Client: The site on this bacterial target, a type I restriction enzyme R protein N-terminal domain-containing protein, features a loop aspartate ringed by nanobody side chains.

Target: MSNITFARNLVKGKIAETIFAQMLRETKDFTVLEFGYEKIIPELVQQGHDKKNNDIIETLRTAPDFAVINQKTKKVQLVEVKYMRNLNLKYVLEDAVRMSKSWNPSYLFIATLDGFYFDGIDDIINNGGKISMFPAEYANIELQKRYLQILIDFEGKN

Starting nanobody: QVQLVQSGGGLVQAGGSLRLSCAASVRNSKITRMGWYRQAPGKQRELVADINSLLIPYYADSGKGRFTISRDNAKNTVYLQMNRLKPEDTAVYYCHAKVMGYSGDEAWGQGTQVTVSS

In silico complex, binder last:
Amino acid sequence: MSNITFARNLVKGKIAETIFAQMLRETKDFTVLEFGYEKIIPELVQQGHDKKNNDIIETLRTAPDFAVINQKTKKVQLVEVKYMRNLNLKYVLEDAVRMSKSWNPSYLFIATLDGFYFDGIDDIINNGGKISMFPAEYANIELQKRYLQILIDFEGKN
Amino acid sequence: QVQLVQSGGGLVQAGGSLRLSCAASVRNSKITRMGWYRQAPGKQRELVADINSLLIPYYADSGKGRFTISRDNAKNTVYLQMNRLKPEDTAVYYCHAKVMGYSGDEAWGQGTQVTVSS
Repeated sequence: MSNITFARNLVKGKIAETIFAQMLRETKDFTVLEFGYEKIIPELVQQGHDKKNNDIIETLRTAPDFAVINQKTKKVQLVEVKYMRNLNLKYVLEDAVRMSKSWNPSYLFIATLDGFYFDGIDDIINNGGKISMFPAEYANIELQKRYLQILIDFEGKN
Repeated sequence: QVQLVQSGGGLVQAGGSLRLSCAASVRNSKITRMGWYRQAPGKQRELVADINSLLIPYYADSGKGRFTISRDNAKNTVYLQMNRLKPEDTAVYYCHAKVMGYSGDEAWGQGTQVTVSS
């Protein structure tokens, strides 16, 4: 199946989420489960509950996209996926701080045209927004290159 | 915080080859992308090639098929192998790096002249 066709039909955030999920599934070392909170906030707003429920709405806005089960270690990680055209440590730090209010521990995965990045939100906060390269132990470099190429092709850069 | 030091370049006859090198000196910074731009007299600076941290290269049309970019992440060094050089490749070549930072930090090398004679 052509991942380019799939990428051309998605918004940038959805492309990054699709890349993350499919890349990890291809390893066969992870089970990737969608959290499904993105429809709740619009329903609350439609029903007029948004002003009374600002705290829960902000909690839901920061909910991770995925629960990821490592089949070797049996550990479960909550992972938020972001796309950034340019990796900006201020925004990475702001996202991690926002997530830490309600979703600690959790992890941030950032897709960029320069590579994939991944760290726990506590580590990101303690290091001023710095974020490590996505570990080759989770997905080898050749696999990461193939999936990053989807994002590169969507942005029109070869 | 990041300094780029270029080496290589010079005068070569058409059909010849040159290898450009650029080493980054960094403190507590990660380089996300490295590459080469060039500027010929009377023209705007243009991308020649770059390469990301996963070693995926990109080549502009002007050197595609003749130029090869490579990167040693351990040494923070990028190389441009230029084969089958043409007089049209004559330009000042600049190393460029994008650095992980709060404001989209970039660094440029000092430039090196490449001259291809007929």

Consultant: That is target D114, numbering each chain sequentially rather than by an antibody scheme. Binder T32, R33, N52, S53 and K98 all contact it. Every structure and binding effect here is predicted from modelled interfaces, not measured.

Client: The first round is Y102R. In CDR3, binder Y102 rests on target L89 and hydrogen-bonds with N88 and the G128 backbone. Is this a gain-of-binding variant?

Consultant: No, it loses much of its predicted binding, so the start remains the incumbent. No reliable pose emerges. Arginine probably cannot reproduce the ring's fit against L89.

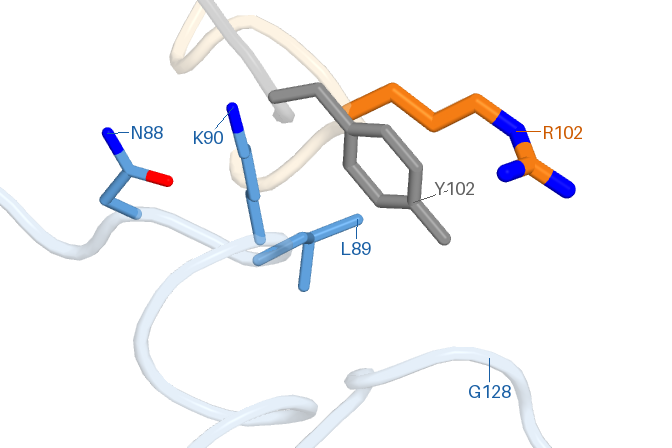
Y102R near target N88, L89, K90 and G128, with the old side chain gray, the new one orange and target residues blue. These views use one predicted model apiece and draw its polar contacts as dashes; a bond that most other predictions lack is treated as absent in the text.

Client: Next come T32N in CDR1 and S53K in CDR2. Both original residues hydrogen-bond to target D114. How would you classify the pair?

Consultant: Strongly affinity-reducing, by prediction, with no dependable pose. Larger side chains may crowd D114, but neither substitution can be blamed individually.

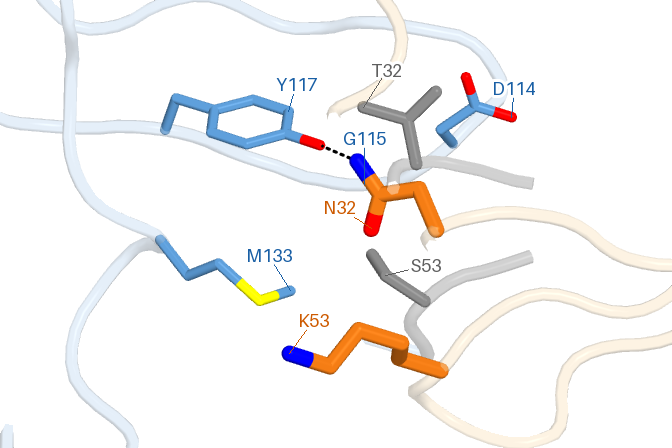
T32N and S53K near target D114, G115, Y117 and M133.

Client: Binder Y58, in CDR2, has no lasting target contact. Does Y58N strengthen the hold?

Consultant: Yes, predicted binding strengthens, and this becomes the incumbent. Asparagine makes no lasting contact either, so the contacts leave the gain unexplained.

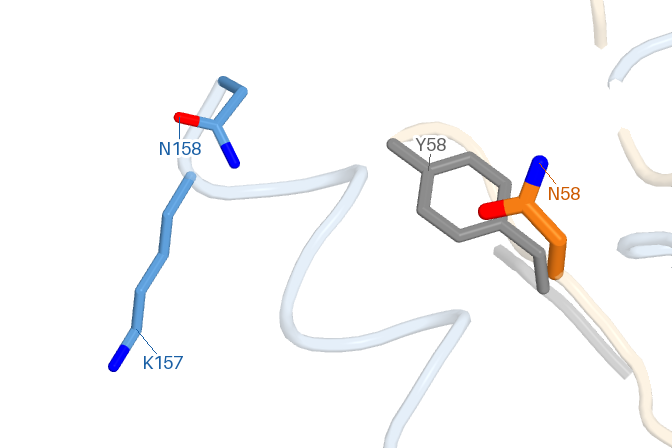
Y58N with target K157 and N158.

Client: In this incumbent, binder Y102 lies against target L89 and K90 and bonds to the G128 backbone. Does Y102F bind more tightly?

Consultant: No, computed binding is far weaker. Phenylalanine keeps only the L89 contact, and binder G101 loses its backbone bond to L89. Since only a hydroxyl is removed, that group probably anchors the loop through G128.

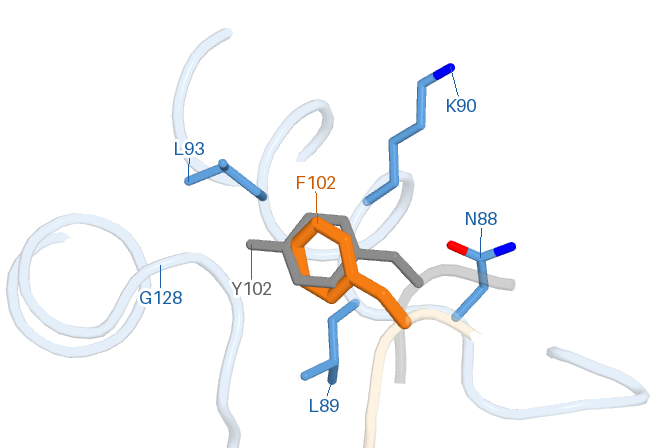
Y102F near target L89, K90 and G128.

Client: Would T32S with Y102I hold more firmly? They replace the threonine on target D114 and the tyrosine spanning L89, K90 and G128.

Consultant: No, far less firmly in the prediction, and no pose is trustworthy. Losing the tyrosine could be enough, so serine's effect is unknown.

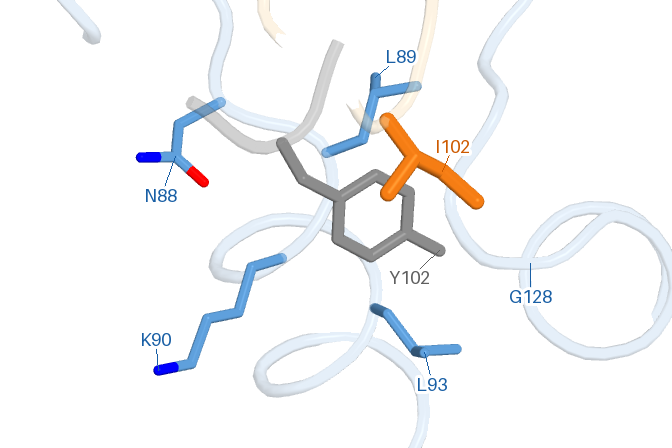
Y102I near target L89, K90 and G128.

Client: Binder I56, in CDR2, nestles against K145, L148 and I152 on a target helix. Should I56E count as a gain?

Consultant: No, it is a large predicted loss, without a settled pose. Although K145 offers a positive charge, placing a carboxylate against leucine and isoleucine is probably too costly.

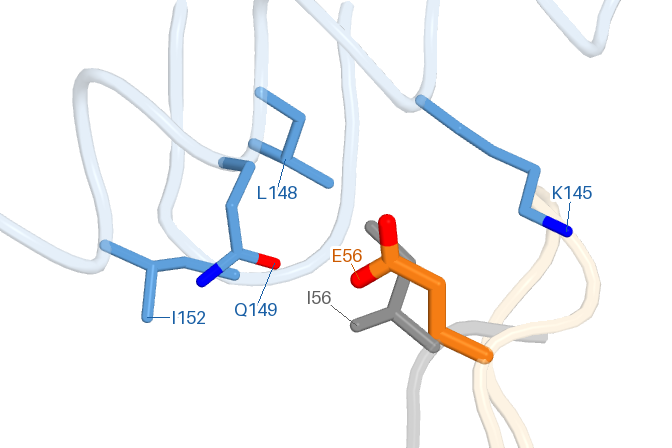
I56E near target K145, L148, Q149 and I152.

Client: Binder N52, also in CDR2, touches target D114 and hydrogen-bonds to the L113 backbone. Is N52V enhancing, reducing or neutral?

Consultant: Sharply affinity-reducing in the model, which finds no convincing pose. Valine's side chain cannot hydrogen-bond, likely leaving that backbone group without a partner.

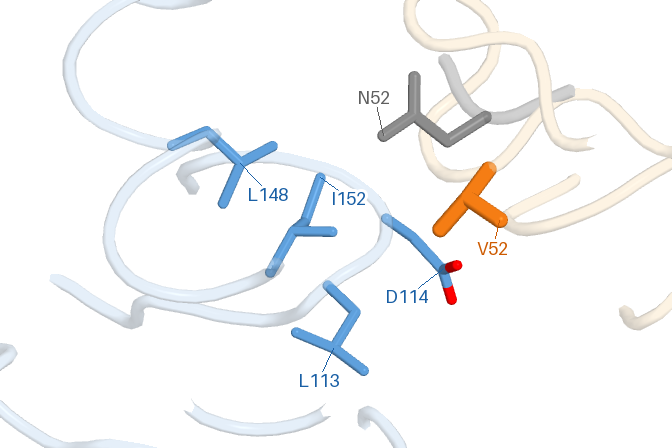
N52V laid onto the earlier design's pose, near target L113 and D114.

Client: I56V alters the contact with target K145, L148 and I152, and Y102L the contact with L89, K90 and G128. Do they strengthen binding together?

Consultant: No, expected binding gets much weaker, and the pose is uncertain. Valine may cover the helix less fully, but the tyrosine's removal confounds that reading.

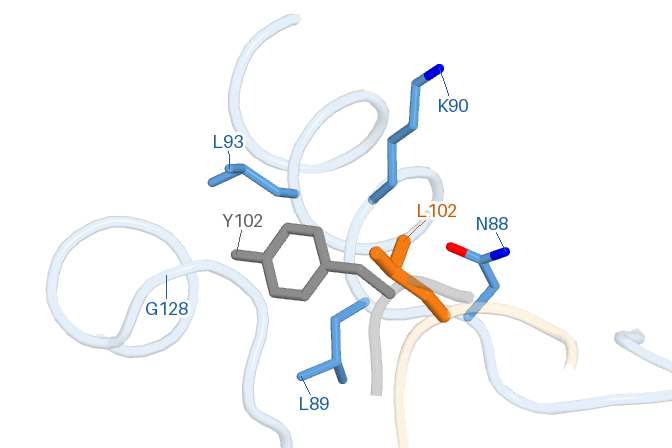
Y102L laid onto the earlier design's pose, near target L89, K90 and G128.

Client: T32Y and S53R replace two hydrogen-bond partners of target D114. Does that variant bind more tightly than the incumbent?

Consultant: No, it is predicted to be far weaker, with no credible pose. Arginine complements aspartate in charge, but the two bulky side chains together may not fit.

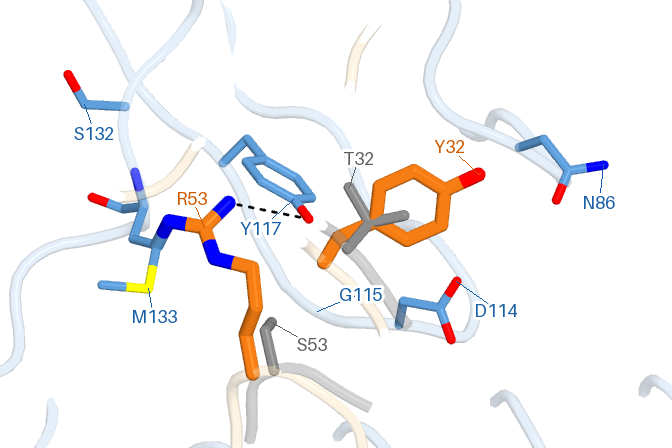
T32Y and S53R near target D114, Y117 and M133.

Client: Would Y102L alone, replacing the ring on target L89 and K90 and its bond to G128, give a firmer hold?

Consultant: No, the modelled hold is much looser. Leucine only grazes L89, and binder G101 again loses its backbone bond. Hydrophobicity alone seems insufficient, and this substitution could account for the loss seen alongside I56V.

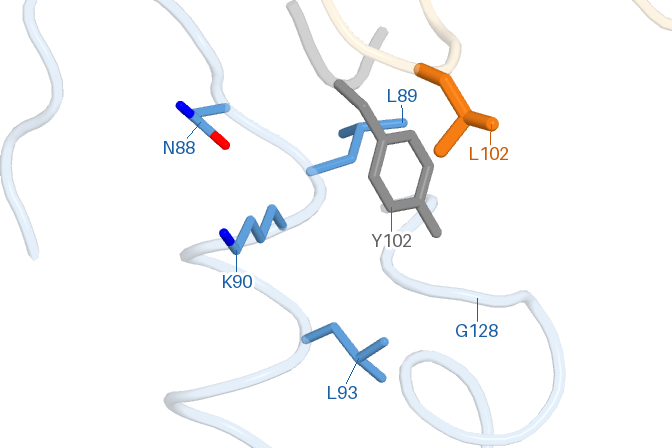
Y102L near target L89, K90 and G128.

Client: Binder L55, in CDR2, only brushes target K145. Is L55D a gain-of-binding substitution?

Consultant: Yes, it gains predicted binding and joins Y58N in the incumbent. Aspartate also just brushes K145. Replacing an exposed leucine with a negative charge near lysine may help, though no salt bridge appears.

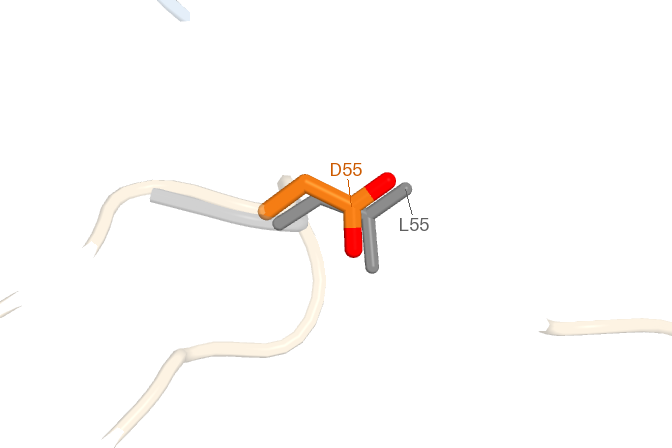
L55D, with no target residue close enough to be drawn.

Client: Binder T32 still packs against and hydrogen-bonds to target D114. How do you classify T32Y alone?

Consultant: Heavily affinity-reducing, as computed. Tyrosine touches D114 without the hydrogen bond, and binder K98 loses its salt bridge to D114. The large ring plausibly disrupts that pairing.

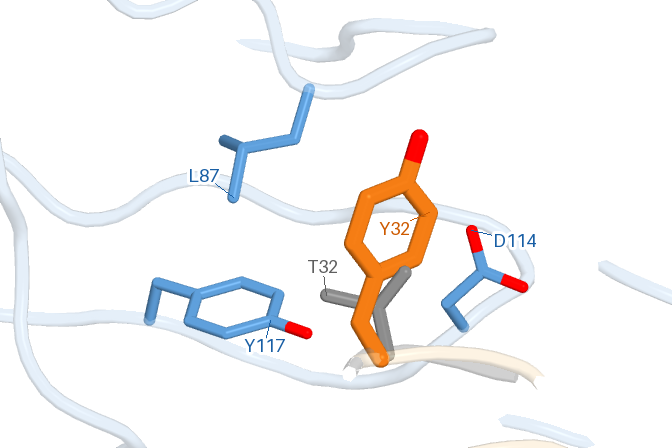
T32Y near target L87, D114 and Y117.

Client: Does N52F strengthen the hold? The asparagine bonds to the target L113 backbone and sits against D114.

Consultant: No, predicted binding falls steeply, and no pose is reliable. Like valine, phenylalanine lacks a polar group, suggesting that the hydrogen bond matters here.

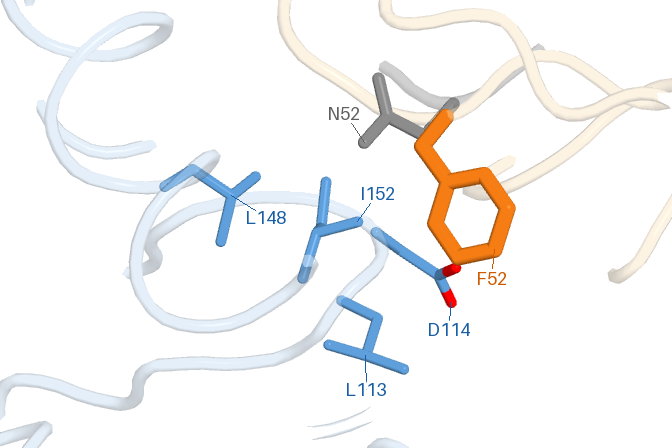
N52F laid onto the earlier design's pose, near target L113 and D114.

Client: Y102D replaces the tyrosine contacting target L89, K90 and G128. Is binding tighter?

Consultant: No, modelled binding is weaker, though the drop is smaller than with the other replacements here. Aspartate skims L89 and K90, and binder G101's backbone bond disappears. Attraction to K90 may partly compensate.

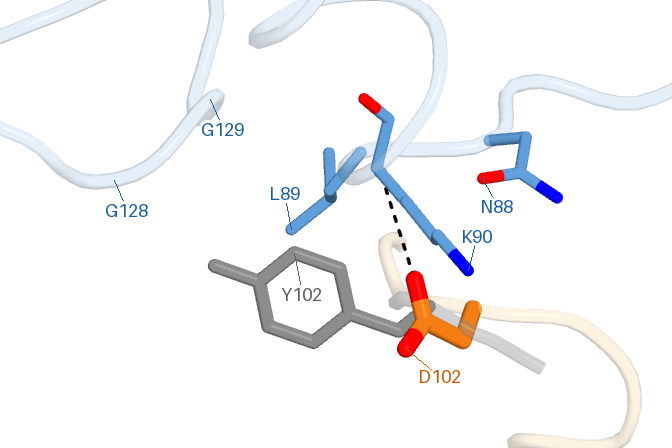
Y102D near target L89, K90 and G128.

Client: In CDR3, M100 sits against target L87, L89 and Y117, while G101 bonds backbone to backbone with L89. Would M100Q with G101I hold more firmly?

Consultant: No, much less firmly, by prediction. Glutamine trades the packing for a bond to the target I131 backbone, isoleucine scarcely reaches L87 and L89, and binder Y102 loses its G128 bond. The loop seems to shift, through either substitution or both.

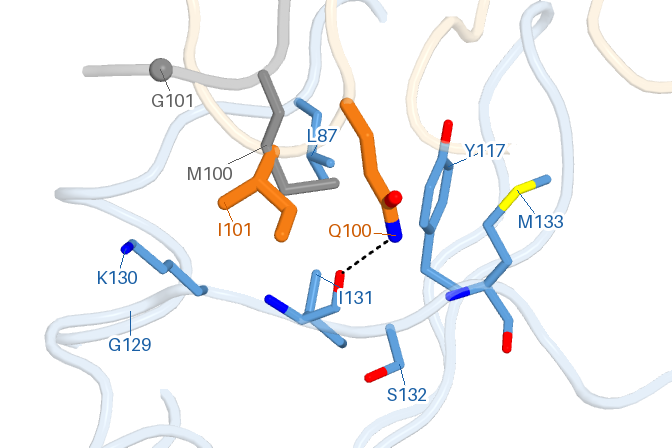
M100Q and G101I near target L87, Y117 and I131.

Client: Is G101K a gain? It replaces just the glycine bonded to the target L89 backbone.

Consultant: No, it loses predicted binding heavily. That bond disappears, and lysine makes only glancing contact with L87 and L89. The close backbone approach probably needs glycine's small size or flexibility.

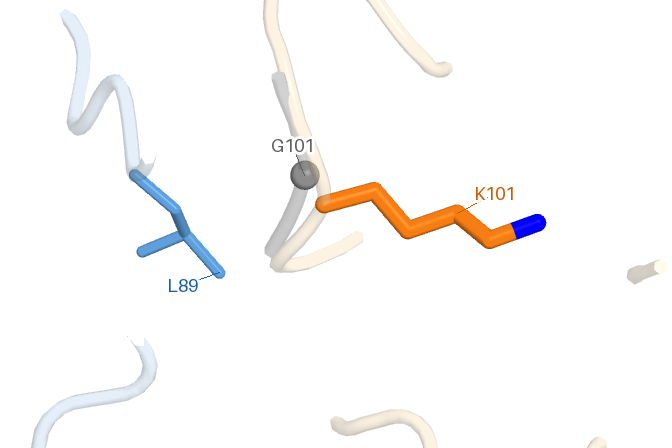
G101K beside target L89.

Client: T32L replaces the threonine bonded to target D114, and S103G a CDR3 serine without steady contacts. Which class does this pair belong in?

Consultant: Affinity-enhancing in the prediction, so both enter the incumbent. Leucine gives up the hydrogen bond but packs against L87, D114 and Y117. Binder K98 now packs against D114 too, and G103 lightly touches target N88. Leucine may fill a hydrophobic space that tyrosine fits poorly, while glycine may relax the loop, but their contributions cannot be separated.

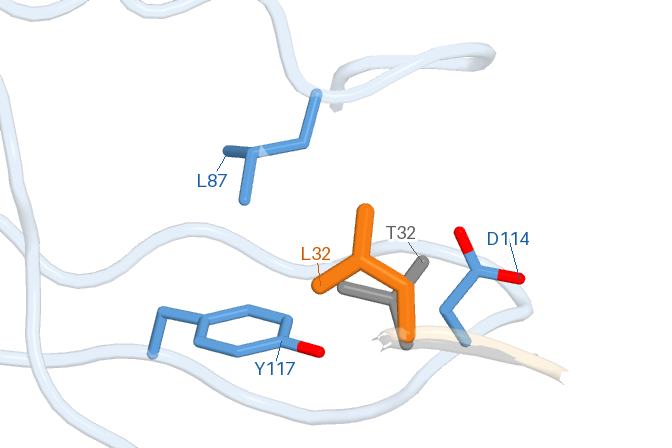
T32L near target L87, D114 and Y117.

Client: Binder G104, in CDR3, has no persistent target contact. Does G104I strengthen binding?

Consultant: No, computed binding gets weaker. Isoleucine reaches target L87 and L89, but binder L32 loses its packing on L87, L54 on G115, and K98 on D114. The added bulk apparently displaces existing contacts.

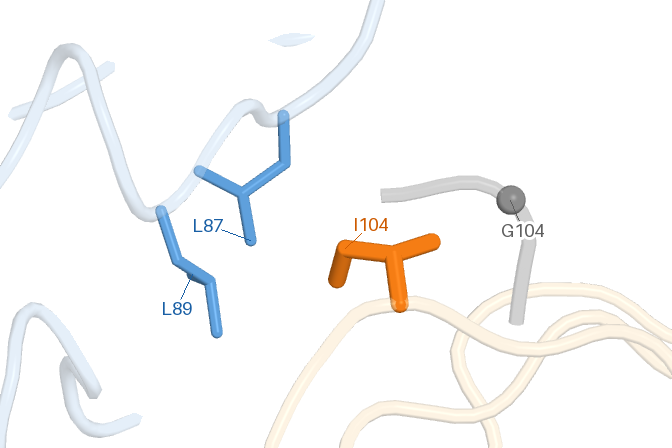
G104I near target L87 and L89, with the old binder laid onto the new pose.

Client: Which design comes out best overall?

Consultant: The one carrying T32L, L55D, Y58N and S103G. Its predicted binding is far better than the start's, and its interface is modelled with confidence.

Final nanobody: QVQLVQSGGGLVQAGGSLRLSCAASVRNSKILRMGWYRQAPGKQRELVADINSLDIPNYADSGKGRFTISRDNAKNTVYLQMNRLKPEDTAVYYCHAKVMGYGGDEAWGQGTQVTVSS

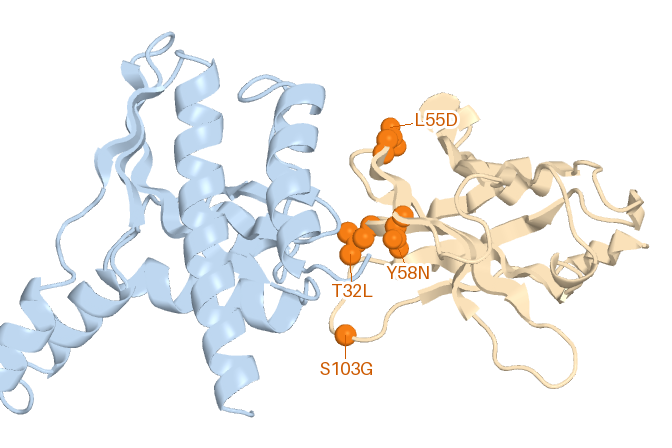
The whole final complex, target pale blue and binder pale orange, with side chains that differ from the start as orange spheres.

Client: What does this target want from a binder?

Consultant: Around target D114, the predictions favor salt bridges from binder R33 and K98, serine at 53, and asparagine at 52 to bond with the L113 backbone. Beside them, leucine at 32 reaches target L87 and Y117, though it is only assessed together with glycine at 103.

On the target helix bearing K145 and L148, they favor hydrophobic packing from binder L54 and I56, with aspartate at 55 and asparagine at 58 on the periphery. R33, L54 and K98 are never varied, so their roles rest on contacts alone.

Around target L89, they favor methionine at 100 for packing, glycine at 101 for the backbone bond, and tyrosine at 102 for both ring and hydroxyl. They argue against nonpolar residues at 52, a negative charge at 56, tyrosine at 32, bulk at 101 or 104, and every tested replacement of binder Y102.